# Substitutions in a nanobody designed against a Spirosoma DUF5615 protein

The target was a DUF5615 domain-containing protein from Spirosoma, possibly just one domain of it.

Target sequence: MNVLLDEQIDVRMKLALQEFSACTVQDKGWLGVKNGVLRERLNQEGFRFFITADKNIPFQQNLTLTNFTIILLDTPTLLWPHQQQFIPKLTTLLTLPPETLVKIVHISVEGLSRGKKIASLKILLEPEQILFL

Starting nanobody (VHH): QVQLQESGGGLVQPGGSLRLSCAASGSLLSALFTGWYRQDPGKGRELVALILSDGDTFYAGSVKGRFTISRDNAKNTVYLEMSSLKPEDTAVYYCNAILRLGIGNYEYFWGQGTQVTVSS

Computed backbone of the complex, before any changes:
Amino acid sequence: MNVLLDEQIDVRMKLALQEFSACTVQDKGWLGVKNGVLRERLNQEGFRFFITADKNIPFQQNLTLTNFTIILLDTPTLLWPHQQQFIPKLTTLLTLPPETLVKIVHISVEGLSRGKKIASLKILLEPEQILFL
Amino acid sequence: QVQLQESGGGLVQPGGSLRLSCAASGSLLSALFTGWYRQDPGKGRELVALILSDGDTFYAGSVKGRFTISRDNAKNTVYLEMSSLKPEDTAVYYCNAILRLGIGNYEYFWGQGTQVTVSS
Repeated sequence: MNVLLDEQIDVRMKLALQEFSACTVQDKGWLGVKNGVLRERLNQEGFRFFITADKNIPFQQNLTLTNFTIILLDTPTLLWPHQQQFIPKLTTLLTLPPETLVKIVHISVEGLSRGKKIASLKILLEPEQILFL
Repeated sequence: QVQLQESGGGLVQPGGSLRLSCAASGSLLSALFTGWYRQDPGKGRELVALILSDGDTFYAGSVKGRFTISRDNAKNTVYLEMSSLKPEDTAVYYCNAILRLGIGNYEYFWGQGTQVTVSS
């Protein structure tokens, strides 16, 4: 199971997802690599998941060339107390079988955030029209 | 060890409805998710719907608004309510479940499939 964490993801997420062999773009020496080259490297090394907090969703114009699932964490802030609340959803989603041909999974905040606690999280599969093979 | 058995498939007219059932021979209480996939001849399986352990659901865009997944934990059964069926929905439908047996230890179960044919 190969999981790549984007640069906005707190490094503590690597430890939290260690059972899925998560690594960071920093671990791979891929900081500053342009999205086209990054997509090619993710494909070539057989990564199944790319976890990002970049709401512009990398690779969006070329999803047909993407052989992995992008998981977007729509977090209120990049601070660890907010990011860590995504871990239960992430540990479930990272078990999805390869037959799950979904390009983008958006984990969004639903309801009011109260200080460091997120009220609830919901998984969205939009835009699903871009995600078919 | 869990075995999954789909039922409820058949031949229906366009615009019709079907309810698929996936009965498990063991407990699904530890399942991380359960779901429905479908497969056209000569193609890979594609996601139709998933339901996670917390009740959150996913749908493929092609079925959203027409299909509903649900789970009855007391009966160890997952359902797919299908409405407004189209010829494009013709496929073998498979259910699956993923159970976490321990840290880093997951077990995947697939049913044998049930045929859905939508044609006049």

The site centred on target T92, T95 and the nonpolar loop residues L96 and P97. Around them lay target K89, E99 and T100, and a separate loop bearing E19 and F20. Numbering runs sequentially along each chain, rather than following an antibody scheme.

Every structure and outcome here was computed, and none rests on a binding measurement. Each trial altered the template, meaning the best design up to that point, and was compared with it.

## Trial 1: Y108N

Y108N, in the binder's CDR3, ranked worse. The tyrosine had hydrogen-bonded to the backbone of target T95 and rested against T95 and P97. Asparagine, polar but much shorter, only grazed target P97 and E99, and the pose shifted. Aromatic rings sit well against proline, so the substitution probably sacrificed both fit and reach.

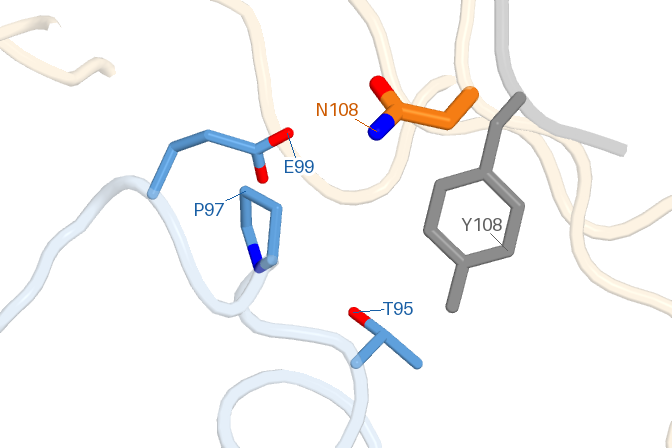
Y108N beside target T95, P97 and E99, with the old side chain gray, the new one orange and target residues blue. Dashes in these pictures mark polar contacts in a single prediction; the description keeps to bonds found in a majority of the models.

## Trial 2: Y106Q

Y106Q, also in CDR3, gave a poorer predicted binder. Glutamine preserved the tyrosine's hydrogen bond to target E19 and its contact with T95, but no longer lay against F20. This suggested that the ring contributed something beyond carrying a hydrogen-bonding group.

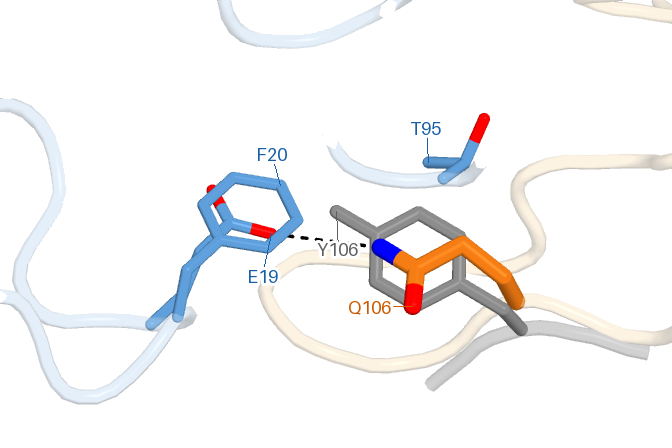
Y106Q with target E19, F20 and T95.

## Trial 3: R100L

The calculation strongly disfavored R100L. This CDR3 arginine had formed a salt bridge with target E19, which uncharged leucine cannot do. The variant could not be placed reliably on the target, so the lost charge pair was a likely explanation, though an inferred one.

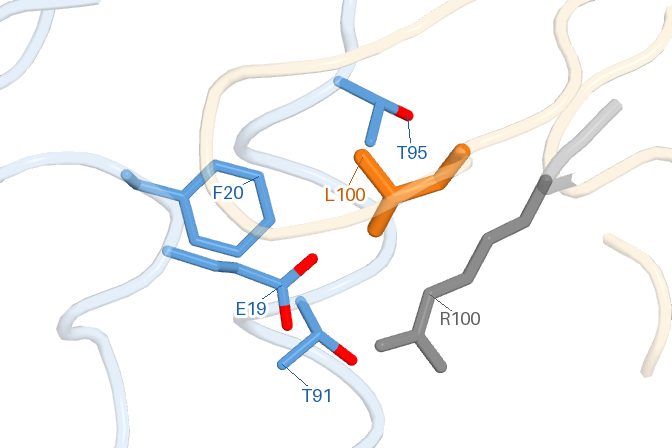
R100L overlaid on the template's pose, near target E19, F20, T91 and T95.

## Trial 4: L32Y

L32Y, in CDR1, ranked far lower. Leucine had nestled against target T95, whereas the variant had no dependable binding pose. The longer, rigid tyrosine may have been too large for that space.

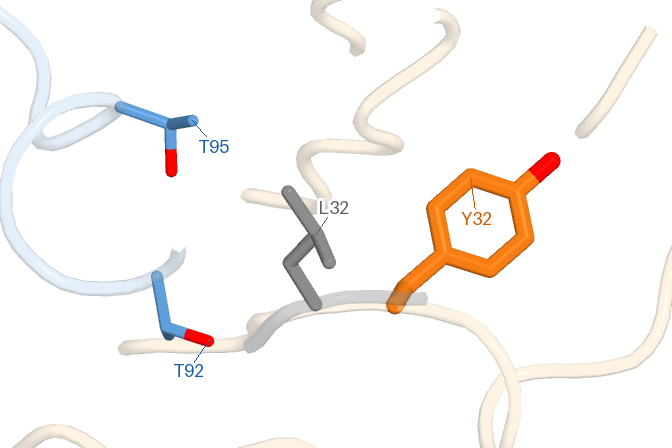
L32Y overlaid on the template's pose, near target T92 and T95.

## Trial 5: I98F

I98F was expected to reduce affinity. The CDR3 isoleucine had also touched target T95, and with phenylalanine the pose became uncertain. Both residues are hydrophobic, so size or shape was the more plausible problem.

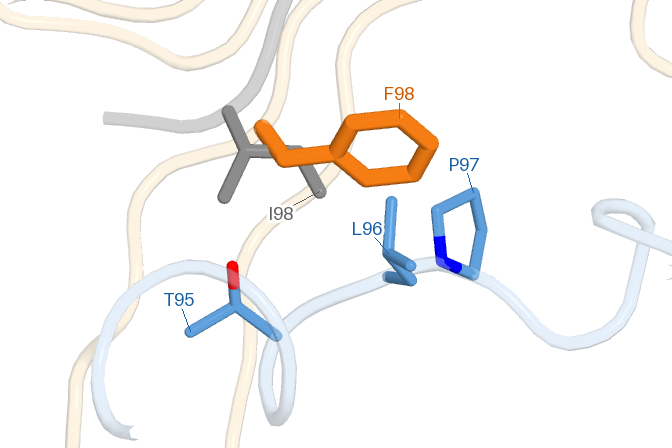
I98F overlaid on the template's pose, near target T95, L96 and P97.

## Trial 6: Y108I

Y108I ranked worse, leaving the starting design as the template. No trustworthy pose emerged. Isoleucine offered nonpolar surface, but neither a flat ring for target P97 nor a hydroxyl for the T95 backbone. Hydrophobicity alone apparently could not replace tyrosine.

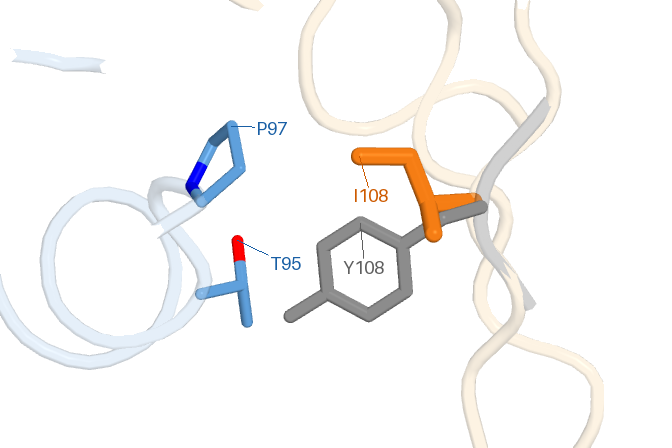
Y108I overlaid on the template's pose, near target T95 and P97.

## Trial 7: F33V + F58E + I103P

F33V + F58E + I103P ranked better and became the template. In CDR2, F58 had lain against target I123 and L125, while E58 formed a salt bridge with K89. In CDR1, V33 gave up the phenylalanine's contacts with target L96 and P97. In CDR3, P103 only brushed target E19, as isoleucine had.

The pose shifted. Binder L50 met target L96, and framework R45 gained backbone hydrogen bonds with target E99 and L101, while binder L32 lost touch with T95. The new charge pair was an attractive explanation, but this trial could not separate the three substitutions.

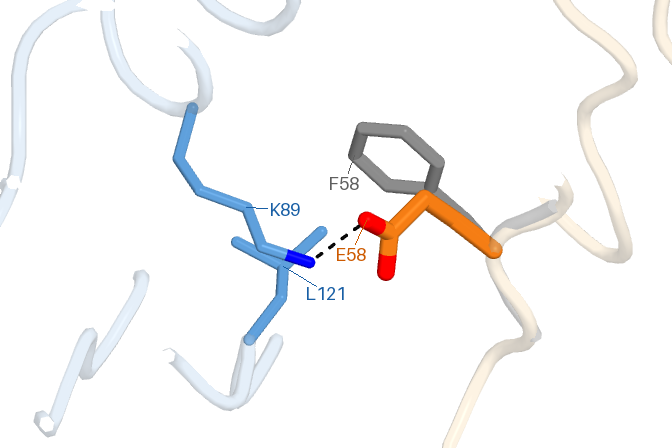
F58E with target K89 and L121, the previous binder overlaid on the new pose.

## Trial 8: L32H

L32H produced a better predicted binder and was carried forward. Leucine no longer had a stable target contact, whereas histidine touched target T95 and hydrogen-bonded to it. Elsewhere, binder D56 gained a salt bridge with target K89. A compact, polar ring plausibly suited threonine, which presents both a methyl and a hydroxyl. The bulkier tyrosine had been tried on a different template, so that comparison was imperfect.

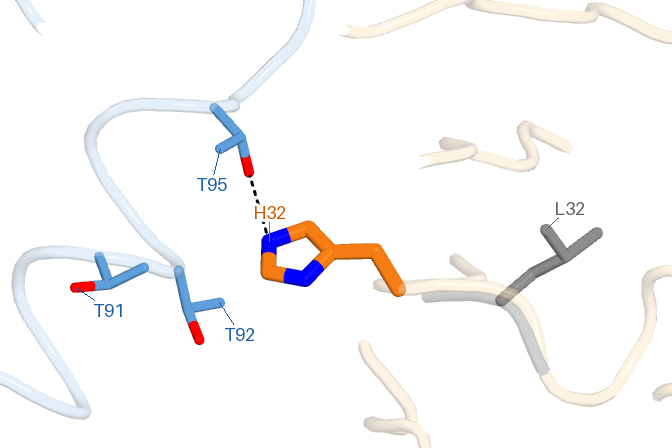
L32H with target T91, T92 and T95, the previous binder overlaid on the new pose.

## Trial 9: T57S + G104N + Y108L

T57S + G104N + Y108L ranked much worse. In CDR2, S57 lost a marginal contact with target K122. In CDR3, G104 had bonded through its backbone to target E19, but N104 bonded to target N2 instead. L108 moved against target E99, without the tyrosine's hold on T95 and P97. The pose shifted too, and no single substitution could be blamed.

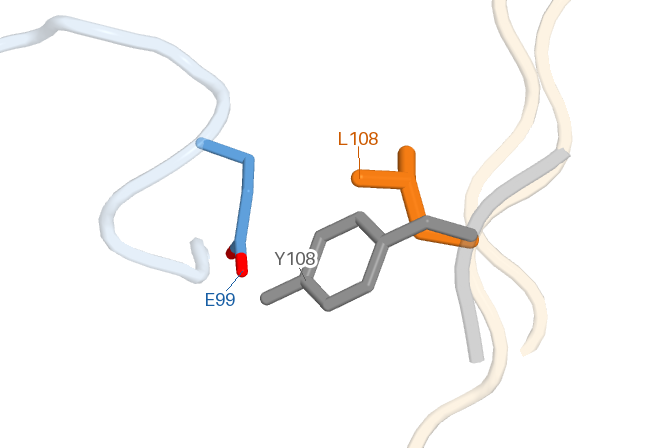
Y108L with target E99, the previous binder overlaid on the new pose.

## Trial 10: V33I

V33I ranked about the same and was not kept. Valine had only skimmed target T92 and T95, and the larger isoleucine settled against T92. However, binder L52 lost its contact with T92, H32 its hydrogen bond to T95, and D56 its salt bridge with K89. Gains and losses may have cancelled.

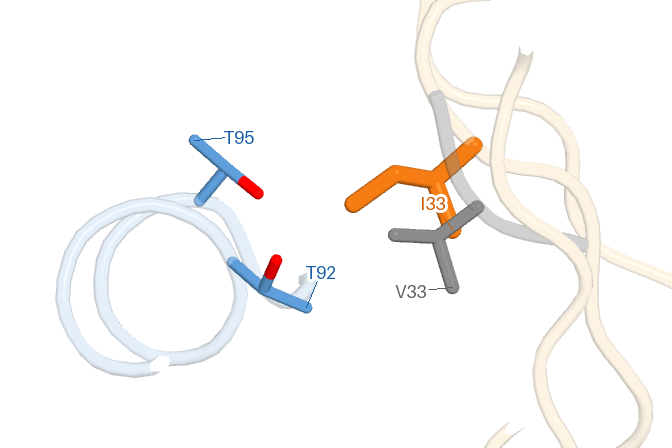
V33I with target T92 and T95.

## Trial 11: E58F

E58F, restoring the original CDR2 residue, was disfavored by the calculation. Glutamate had paired with target K89 and hydrogen-bonded to the I123 backbone. Phenylalanine returned to target I123 and L125 but could make neither polar interaction. This isolated one substitution from trial 7 and suggested that the acid was worth more here than the ring.

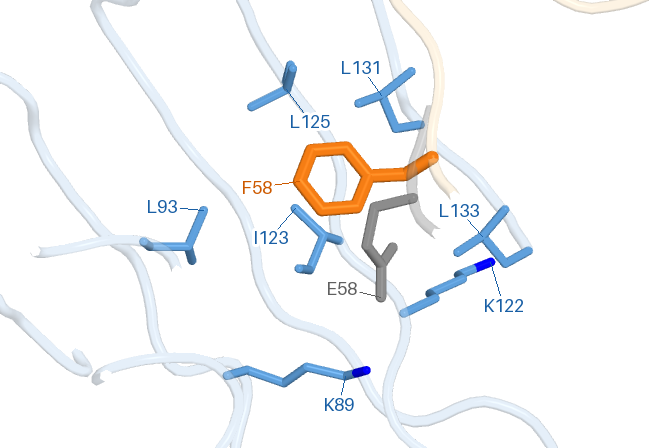
E58F with target K89, L93, K122, I123, L125, L131 and L133.

## Trial 12: L52K

L52K, in CDR2, was expected to enhance affinity and became the template. Lysine kept leucine's contact with target T92 and added a hydrogen bond to it, as suits a long carbon chain with a polar tip.

The pose also shifted. Framework L47 met target L131 and G61 formed a backbone hydrogen bond with F132, engaging the target's C-terminal strand. Meanwhile, binder H32 lost its hydrogen bond to T95, and R45 its backbone bond to E99. The gain may have reflected this rearrangement as much as the lysine's own bond.

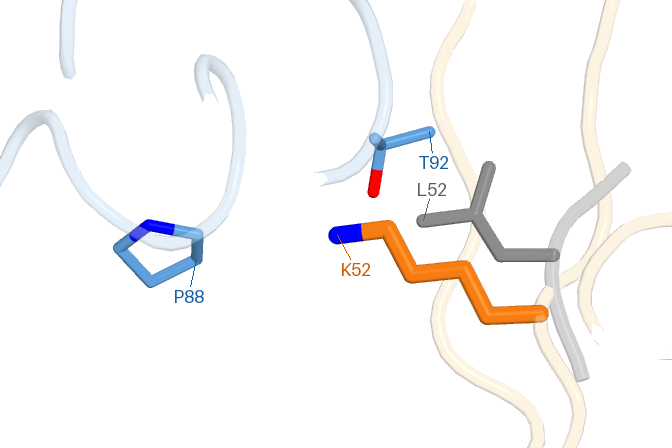
L52K with target P88 and T92.

## Trial 13: Y59K

Y59K left the ranking essentially unchanged, and the template kept its tyrosine. Both side chains at this CDR2 position made only glancing contact with target F132 and L133, which probably explained why such different chemistry mattered so little.

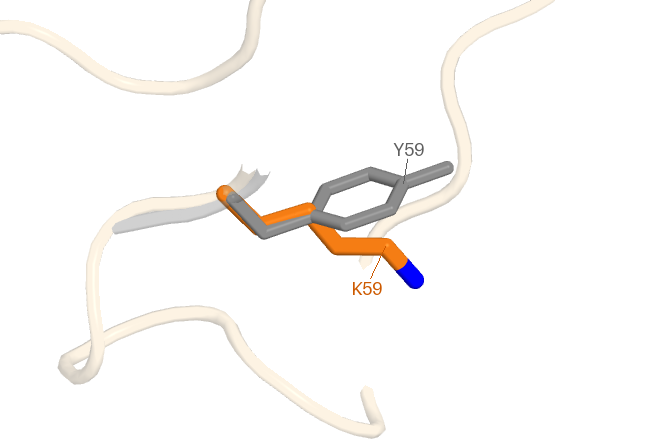
Y59K, with no target residue near enough to be drawn.

## Trial 14: E58A

E58A ranked lower. Glutamate had lain along target K89 and formed a salt bridge with it, while alanine scarcely reached target L133. Binder G61 also lost its bond to F132, although H32 and R45 recovered their bonds to T95 and E99. With both a large and a small neutral replacement disfavored, the negative charge seemed the important feature.

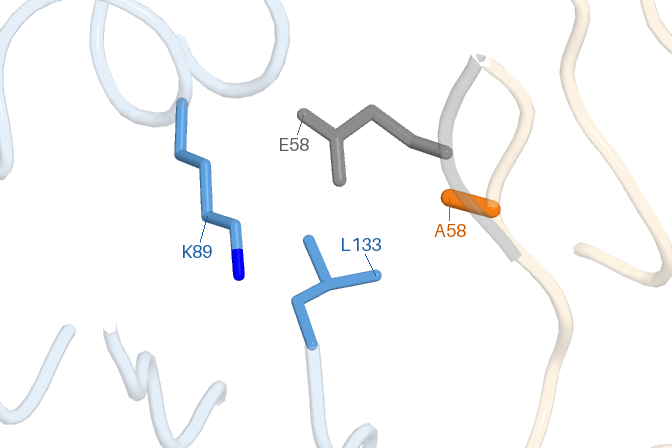
E58A with target K89 and L133.

## Trial 15: G102A + Y106L + Y108Q

G102A + Y106L + Y108Q, all in CDR3, made a far poorer predicted binder. Its pose was unresolved. G102 had been marginal to target E19, but Y106 had linked target E19, F20 and T95, and Y108 had bonded to the T95 backbone while covering L96, P97 and P98. Losing both rings was a plausible cause, although the individual effects were not separated.

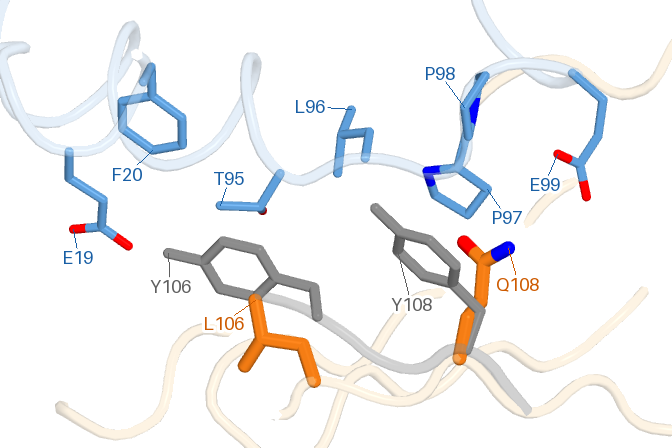
Y108Q and Y106L overlaid on the template's pose, near target E19, F20, T95, L96, P97, P98 and E99.

## Trial 16: Y108L

Y108L on its own ranked far worse. The calculation found no convincing placement for it. Leucine could not bond to the target's T95 backbone and presumably fitted L96, P97 and P98 less well. Like asparagine and isoleucine, it lacked tyrosine's combination of ring and hydroxyl.

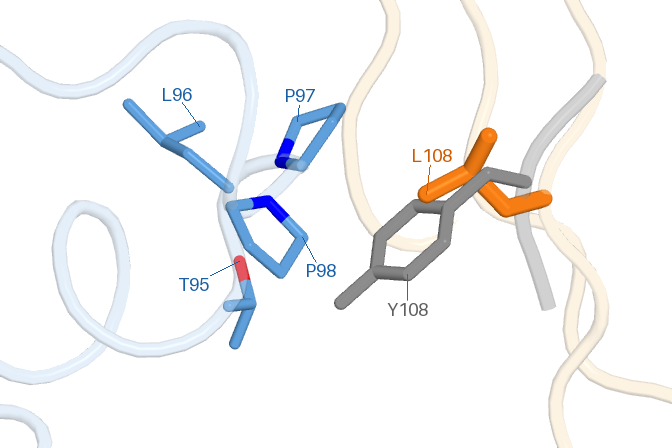
Y108L overlaid on the template's pose, near target T95, L96, P97 and P98.

## The final design

The best design was the template from trial 12, carrying L32H + F33V + L52K + F58E + I103P. It ranked far better than the start, and its interface was predicted with confidence.

Final sequence: QVQLQESGGGLVQPGGSLRLSCAASGSLLSAHVTGWYRQDPGKGRELVALIKSDGDTEYAGSVKGRFTISRDNAKNTVYLEMSSLKPEDTAVYYCNAILRLGPGNYEYFWGQGTQVTVSS

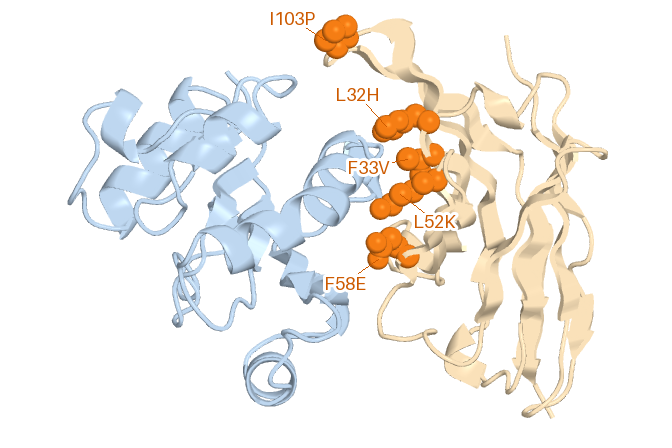
The final complex, with the target pale blue, the binder pale orange and side chains differing from the start as orange spheres.

## What the predictions favored against this target

At the centre, the predictions favored keeping the binder's CDR3 contacts: tyrosine at 108 over target T95 to P98, tyrosine at 106 between E19, F20 and T95, arginine at 100 opposite E19, and isoleucine at 98 against L96.

Beside this core, they favored polar side chains matched to their partners: glutamate at binder 58 for target K89, lysine at 52 for T92, and compact histidine at 32 against T95. Binder Y37, L47, L50, G61, G104 and W110 also contributed contacts, but were not tested individually. Positions 33 and 59 tolerated isoleucine and lysine without benefit.

The changes to avoid, according to the calculations, were replacing either CDR3 contact tyrosine with a nonaromatic residue, removing the charge at binder 58 or 100, and placing a large aromatic side chain at 32 or 98.